# Fitting a minibinder to the 14 kDa zinc-binding protein

The target is a eukaryotic 14 kDa zinc-binding protein. The site spans two helices near its N-terminus and several loops, mixing charged side chains with exposed hydrophobic ones.

Target sequence: MSSEKEAALRRLDDSPTIFDKIIKKEIPSTVVYEDEKVLAFRDINPQAPTHILIIPKVKDGLTGLAKAEERHIEILGYLLYVAKVVAKQEGLEDGYRVVINDGPSGCQSVYHIHVHLLGGRQMNWPPG

Starting 90-residue minibinder: QSLEELKEEFFQLMTEFFRERYPNMDEKAFRKYMKKFFKEMEDEGPDFAFIELKEIFAVHGEPSPELRKKIDKVKEKLKKKIDEKRKANQ

Folding the sequences together gives this model.
Amino acid sequence: MSSEKEAALRRLDDSPTIFDKIIKKEIPSTVVYEDEKVLAFRDINPQAPTHILIIPKVKDGLTGLAKAEERHIEILGYLLYVAKVVAKQEGLEDGYRVVINDGPSGCQSVYHIHVHLLGGRQMNWPPG
Amino acid sequence: QSLEELKEEFFQLMTEFFRERYPNMDEKAFRKYMKKFFKEMEDEGPDFAFIELKEIFAVHGEPSPELRKKIDKVKEKLKKKIDEKRKANQ
């Protein structure tokens, strides 16, 4: 196993990610919503006129949706609720799309669960 | 080129990356962050720290091809220097 693969395996569990640095304000971001449980901030490479990432502040093993257990139902529901609140704040009255990418085939780049809120244009069907 | 010179070069490239995206960034806070990044690189190894760099590009966007090339060059030099230092300390 290569050194890079070993390092990647060591970081996959509950190890800190760049999102932890953003939560702690150590790295810049444009925050649009924050409470005790959740942070929402703008994606710098937006795929829509509104593109916001919504994350739980405490990962609790939620590296991705596939890792969800019954204890996570409340925070997962709350992430979707925050998406609705932020969509209203962003003026997305005509609708929006909510996406969770999981695993390599889902194009997940940071292994800390995050919800993409996309809006401000006509979304395509089918997705992706 | 010394390890400390390579760290400073890498810091300046990453500052350029973030300044383009956040012109009003707190540069003092960013230098503190980068010191911790380099300490983690020395403590856990360069490949461990470079996973965070990949996450930065995923979240904050890819650098221009020109800037990416410069970053990758210094990244590889840093890896070599730190690997040599860690090997010599065994």
């Amino acid at each position: 196993m290569s050194s890079e693969k070993e390092a990647a395996l060591r970081r996959l569990d509950d190890s800190p990610t760049i999102f932890d640095k953003i939560i702690k304000k150590e790295i810049p971001s444009t925050v649009v919503y924050e409470d005790e449980k959740v942070l929402a901030f703008r994606d710098i490479n937006p795929q829509a006129p509104t593109h916001i990432l919504i994350i739980p502040k405490v990962k609790d093993g939620l590296t991705g949706l596939a890792k969800a257990e019954e204890r996570h139902i409340e925070i997962l529901g709350y992430l979707l609720y925050v998406a609705k609140v932020v969509a209203k704040q962003e003026g997305l009255e005509d609708g929006y799309r909510v996406v969770i990418n999981d695993g390599p085939s889902g194009c997940q780049s940071v292994y800390h669960i995050h919800v993409h809120l996309l809006g401000g244009r006509q979304m395509n069907w089918p997705p992706g | 080129q010394s390890l400390e010179e390579l760290k400073e070069e890498f810091f300046q490239l990453m500052t350029e990356f973030f300044r383009e995206r956040y012109p009003n960034m707190d540069e003092k806070a960013f230098r503190k962050y980068m010191k911790k990044f380099f300490k983690e690189m020395e403590d856990e190894g360069p490949d461990f720290a470079f996973i965070e760099l990949k996450e930065i590009f995923a979240v904050h966007g890819e650098p221009s091809p020109e800037l990416r090339k410069k970053i990758d060059k210094v990244k590889e030099k840093l890896k070599k220097k730190i690997d040599e230092k860690r090997k010599a300390n065994q």

All structures here are modeled, and every effect on binding is a prediction rather than a measurement. Each design is compared with the parent sequence, meaning the best one so far. Replacements are always in the binder, and those made together share responsibility for the outcome.

## Helices 1 and 3

What happens with F18M in helix 1 and E52L in helix 3?

Predicted binding is greatly reduced, and the starting sequence stays. In the parent, binder F18 rests against target I27 and P28, while binder E52 forms salt bridges with target R11 and K21. The new design cannot be placed reliably on the target, so the cause is unclear.

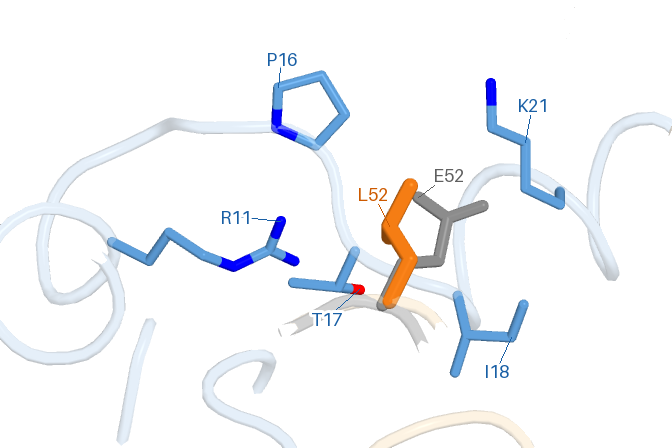
E52L near target R11, I18 and K21, with the old side chain gray, the new one orange and target residues blue. Each close-up shows one of several predicted models, with close polar atoms joined by dashes; some don't hold up in repeat predictions, and the text doesn't count them.

How does F18I fare alongside I51V, I56L and H60M in helix 3?

This design scores far above the start and becomes the parent sequence. Binder V51 keeps the contacts with target A7, A8 and R11, and L56 reaches target I27 as well as target I18. Binder I18 and M60 both settle against target P28. A better hydrophobic fit may outweigh the loss of binder E52's bridge to target K21.

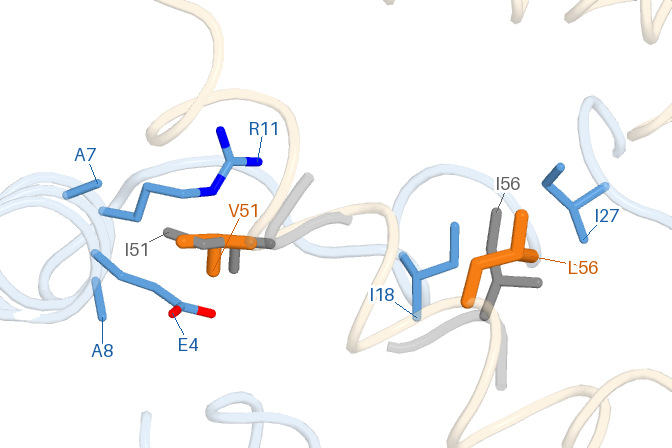
I51V and I56L with target A7, A8, R11, I18 and I27.

## Helix 2 and its neighbors

What do K36E in helix 2 and F48Y in helix 3 do?

Predicted binding is improved, and both carry forward. Reversing the charge at binder position 36 trades a salt bridge with target E26 for bridges with target K21 and K24, plausibly worthwhile despite the like charge of E26 nearby. Binder Y48 preserves phenylalanine's contacts with target R10 and R11, and binder K32 now pairs with target E26.

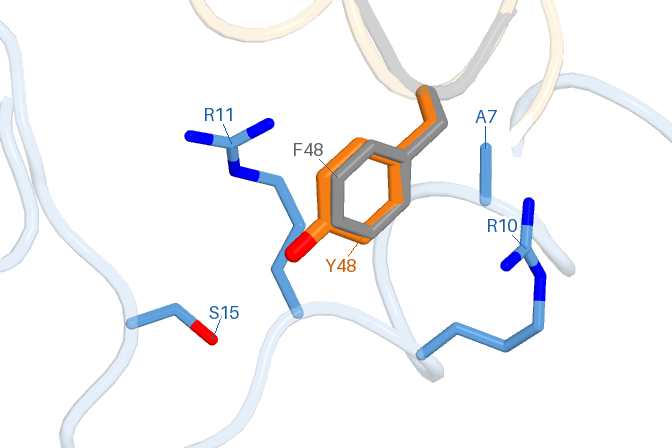
F48Y beside target R10, R11 and S15.

What follows from R21F in helix 1 and Y33Q in helix 2?

The design is a much poorer predicted binder and is dropped. In the parent, binder R21 touches target I44, and binder Y33 lies across target I18, K21, E26 and I27. Glutamine may cover that patch less well than a ring, though no dependable complex emerges to show it.

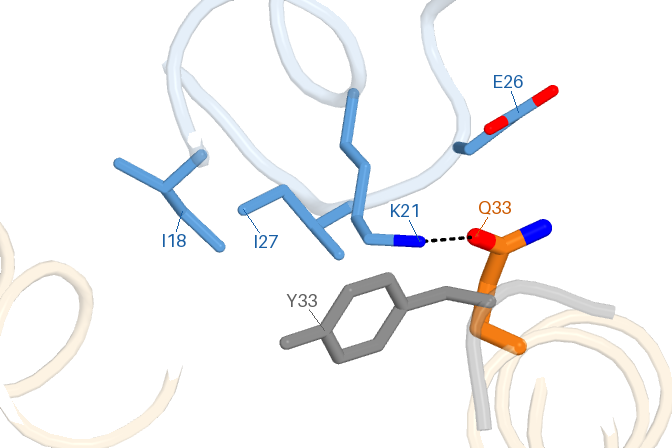
Y33Q with target I18, K21, E26 and I27.

What about Y33I, paired with D47T in helix 3?

The pair is expected to hurt badly, so the parent stays. Isoleucine is hydrophobic but lacks tyrosine's broad face, and threonine replaces an aspartate that hydrogen-bonds to target S3. Either change could matter, as the binder's placement becomes uncertain.

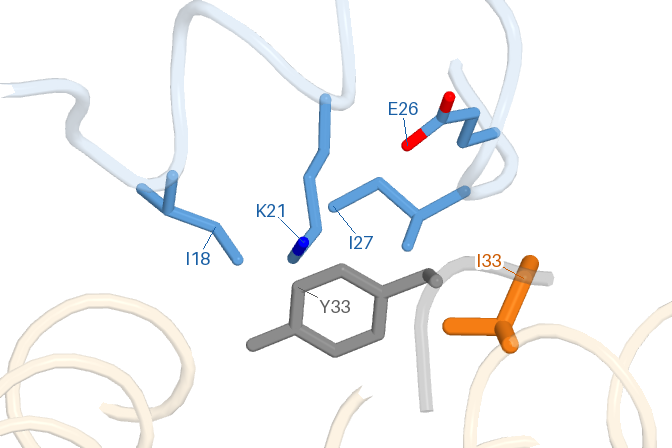
Y33I with target I18, K21, E26 and I27.

How do A29K in helix 2, Y48W and A49T in helix 3, and the loop replacement G61Q fare?

They score far below the parent and are discarded. Binder W48 meets target L9, R10 and D13, giving up the packing and backbone hydrogen bond with target R11, perhaps because of its bulk. Binder Q61 reaches target N45, but K29 stays peripheral and T49 makes no lasting contact.

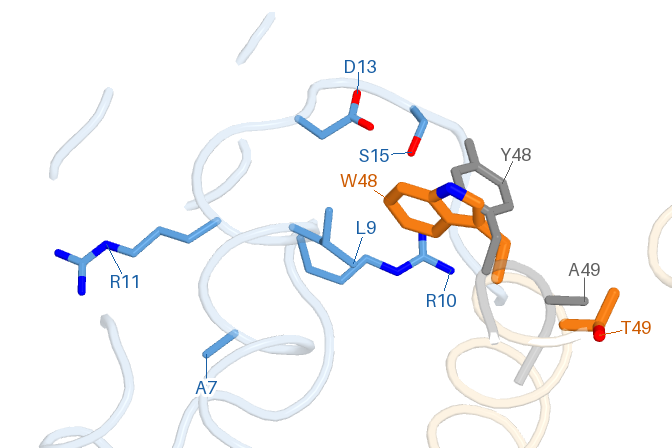
Y48W and A49T near target L9, R10, R11 and D13.

What happens when Y33F accompanies E52L?

This design is predicted to bind better and becomes the parent sequence. Binder F33 covers the same patch as tyrosine, suggesting that the hydroxyl is dispensable. Binder E52 only grazes the target by this stage, whereas L52 sits against target R11 and T17. E52L also appears in the first design, where it replaces a glutamate engaged in salt bridges, so its effect may depend on its surroundings.

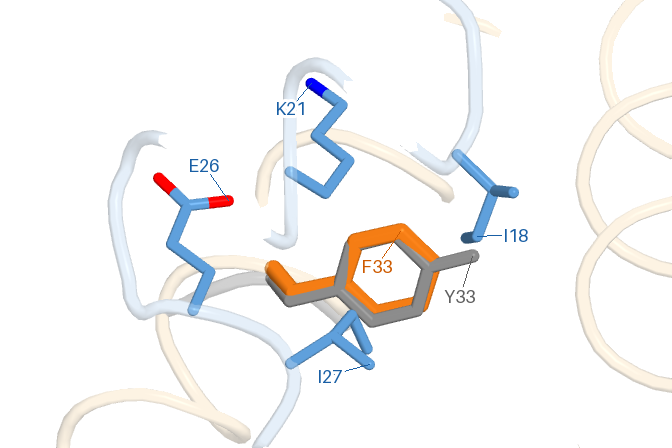
Y33F against target I18, K21, E26 and I27.

What is the effect of I18L, A29K, F33Y and Y48E?

Predicted binding is sharply reduced, and none is kept. Binder L18 still meets target P28 and K29 reaches target K25, but Y33 loses target I18. Binder E48 bridges to target R10 while surrendering tyrosine's packing and hydrogen bonds to target R11 and S15. A matching charge may be a poor substitute for that ring.

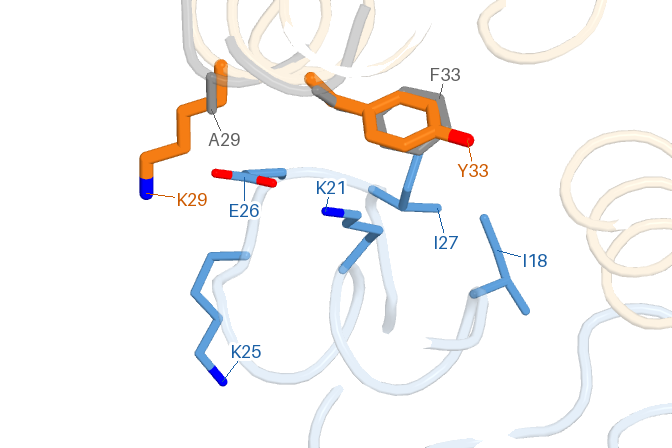
F33Y and A29K near target I18, K21, K25, E26 and I27.

And A29Y, F30L, F33Y and E40W, all in helix 2?

The set scores far below the parent, which stays. It removes the binder F30 ring that touches target I27 and the binder E40 charge that pairs with target R11. Both losses are plausible causes, but there is no trustworthy bound arrangement to inspect.

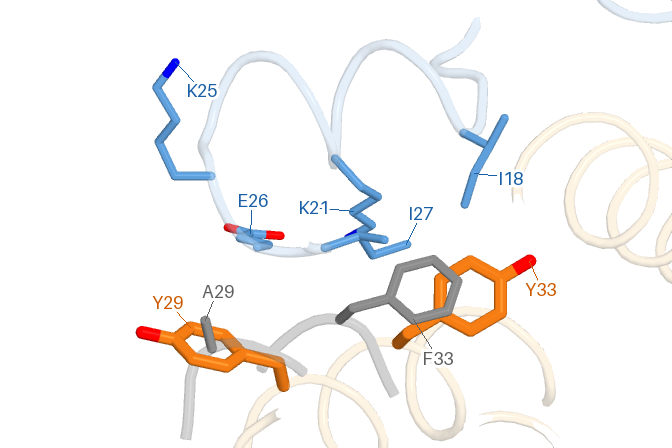
F33Y and A29Y near target I18, K21, K25, E26 and I27.

## Helix 3 and the flanking charges

How does the binder respond to Y48E, V51L, L56V and M60Y?

It is predicted to bind much worse, and the parent is retained. Binder E48 again trades ring contacts for a bridge to target R10, L51 shifts from target A8 and R11 to E6 and R10, and the shorter V56 loses target I27. Binder Y60 gains contacts with target I22, I27 and P28, apparently too little to compensate.

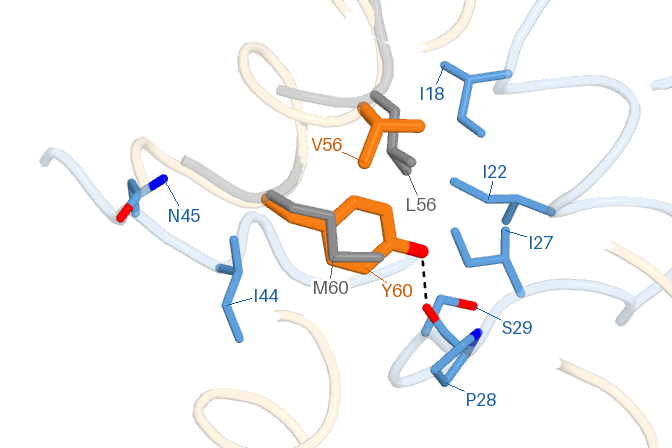
M60Y and L56V with target I18, I22, I27 and P28.

What comes of E36D with L56K?

Predicted binding falls steeply, so both are left behind. No reliable complex is modeled. The shorter aspartate may struggle to reach target K21 and K24, and lysine would bring a charge against hydrophobic target I18 and I27.

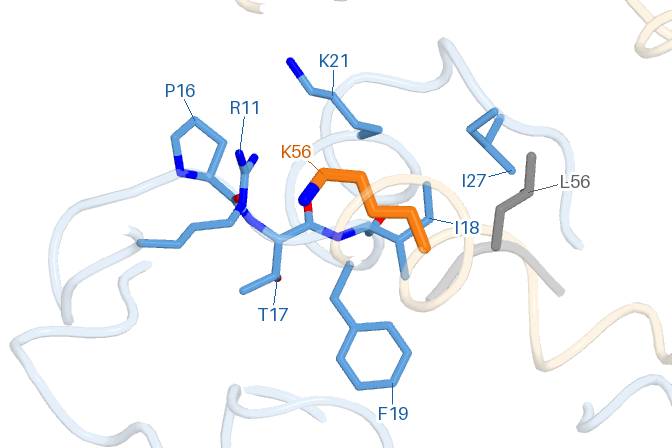
L56K laid onto the parent's pose, near target I18, F19, K21 and I27.

What about E55I and M60N?

This design is a far poorer predicted binder and is set aside, its placement unresolved. In the parent, binder E55 lies against target T17, I18 and V110 and hydrogen-bonds to the backbone of target I18, which an isoleucine side chain cannot do. Binder M60 has only glancing contacts to lose.

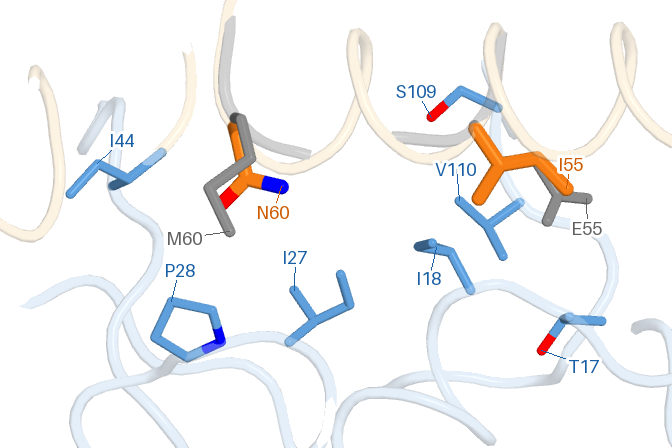
E55I and M60N laid onto the parent's pose, near target T17, I18, P28 and V110.

How does E55L fare with A58K?

It scores far below the parent and is dropped, again without a convincing position on the target. Binder A58 only skims target S109, and leucine at 55 cannot supply glutamate's hydrogen bond. Both designs point toward a role for binder E55, although neither isolates it.

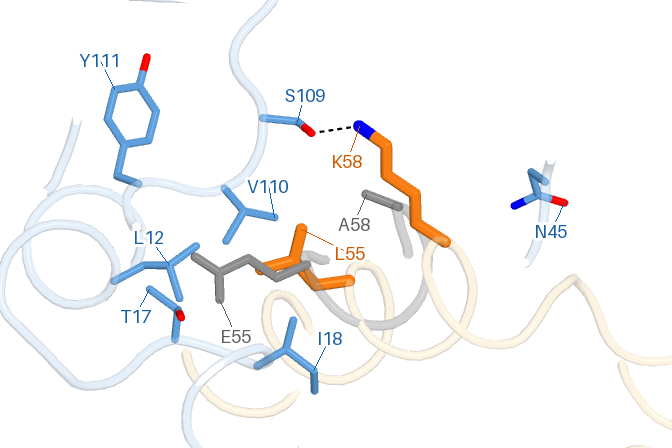
E55L and A58K near target T17, I18, S109 and V110.

What do E44K, Y48F, L52E and M60H do together?

They are expected to hurt greatly and are not carried forward. In helix 2, binder K44 loses the salt bridge and backbone hydrogen bond with target R10, while F48 lacks the hydroxyl that bonds to target S15. These losses may outweigh binder E52's bridge to target R11 and binder H60's bond to the target P28 backbone.

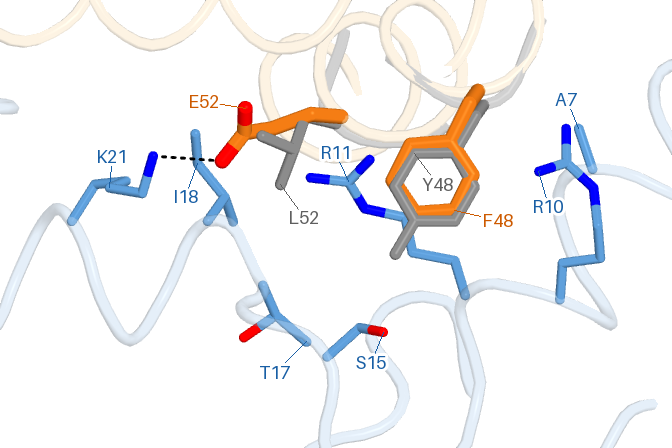
Y48F and L52E with target R10, R11, S15, T17 and I18.

What happens with E36K and A49E?

Predicted binding is strongly reduced, leaving the parent in place. Binder K36 pairs with target E26 instead of K21 and K24, and binder E49 finds no stable partner on the target. This fits a preference for glutamate at 36, though binder F33 also loses touch with target I18.

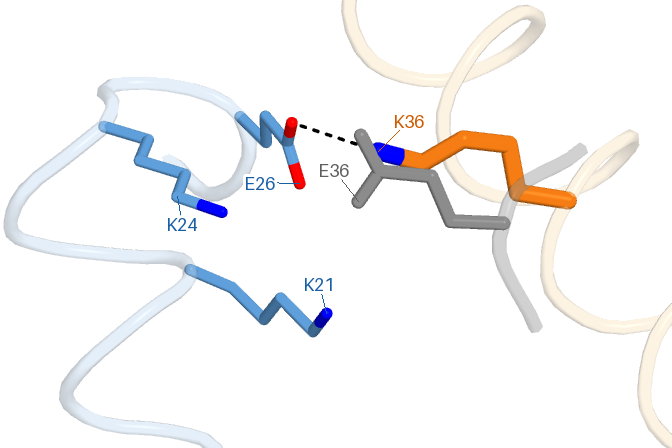
E36K beside target K21, K24 and E26.

How do V51I and M60H compare with the parent?

The design is predicted to bind far worse and is not kept. Binder V51 nestles against target A8 and R11, whereas I51 merely brushes target R10. Binder H60 gains target I27 and a bond to the P28 backbone, but the bridges from binder E36 to target K24 and binder E40 to target R11 disappear. The interface may have shifted as a whole.

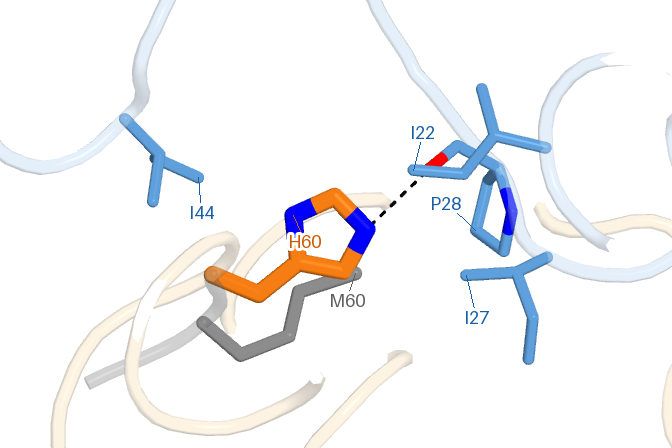
M60H near target I22, I27, P28 and I44.

## The whole interface

The best design carries F18I, Y33F, K36E, F48Y, I51V, E52L, I56L and H60M. It is a far better predicted binder than the start, and its interface is modeled with confidence.

Final sequence: QSLEELKEEFFQLMTEFIRERYPNMDEKAFRKFMKEFFKEMEDEGPDYAFVLLKELFAVMGEPSPELRKKIDKVKEKLKKKIDEKRKANQ

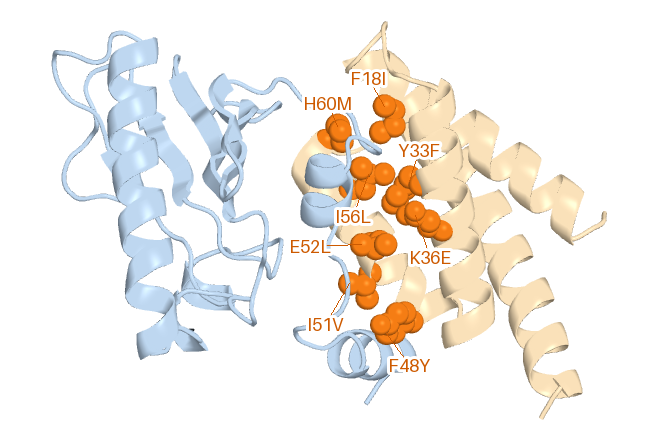
The final complex, with the target pale blue, the binder pale orange and side chains that differ from the start as orange spheres.

The predictions favor a hydrophobic center with matched charges around it, though each preference is inferred from combined replacements. Binder F33 and L56 cover target I18 and I27, supported by binder F30. Binder I18 and Y22 meet target P28, and binder V59 meets target F19. Around target R10 and R11, the favored binder residues are tyrosine at 48, a compact valine at 51 and, in this setting, leucine at 52.

Glutamates supply the favored polar anchors: binder E36 for target K21 and K24, E40 for target R11, E44 for target R10, and E55 for the backbone of target I18. The predictions disfavor designs that lose the ring at binder position 33, put glutamate or tryptophan at 48, enlarge 51, make 55 hydrophobic, or place lysine at 36, 44 or 56.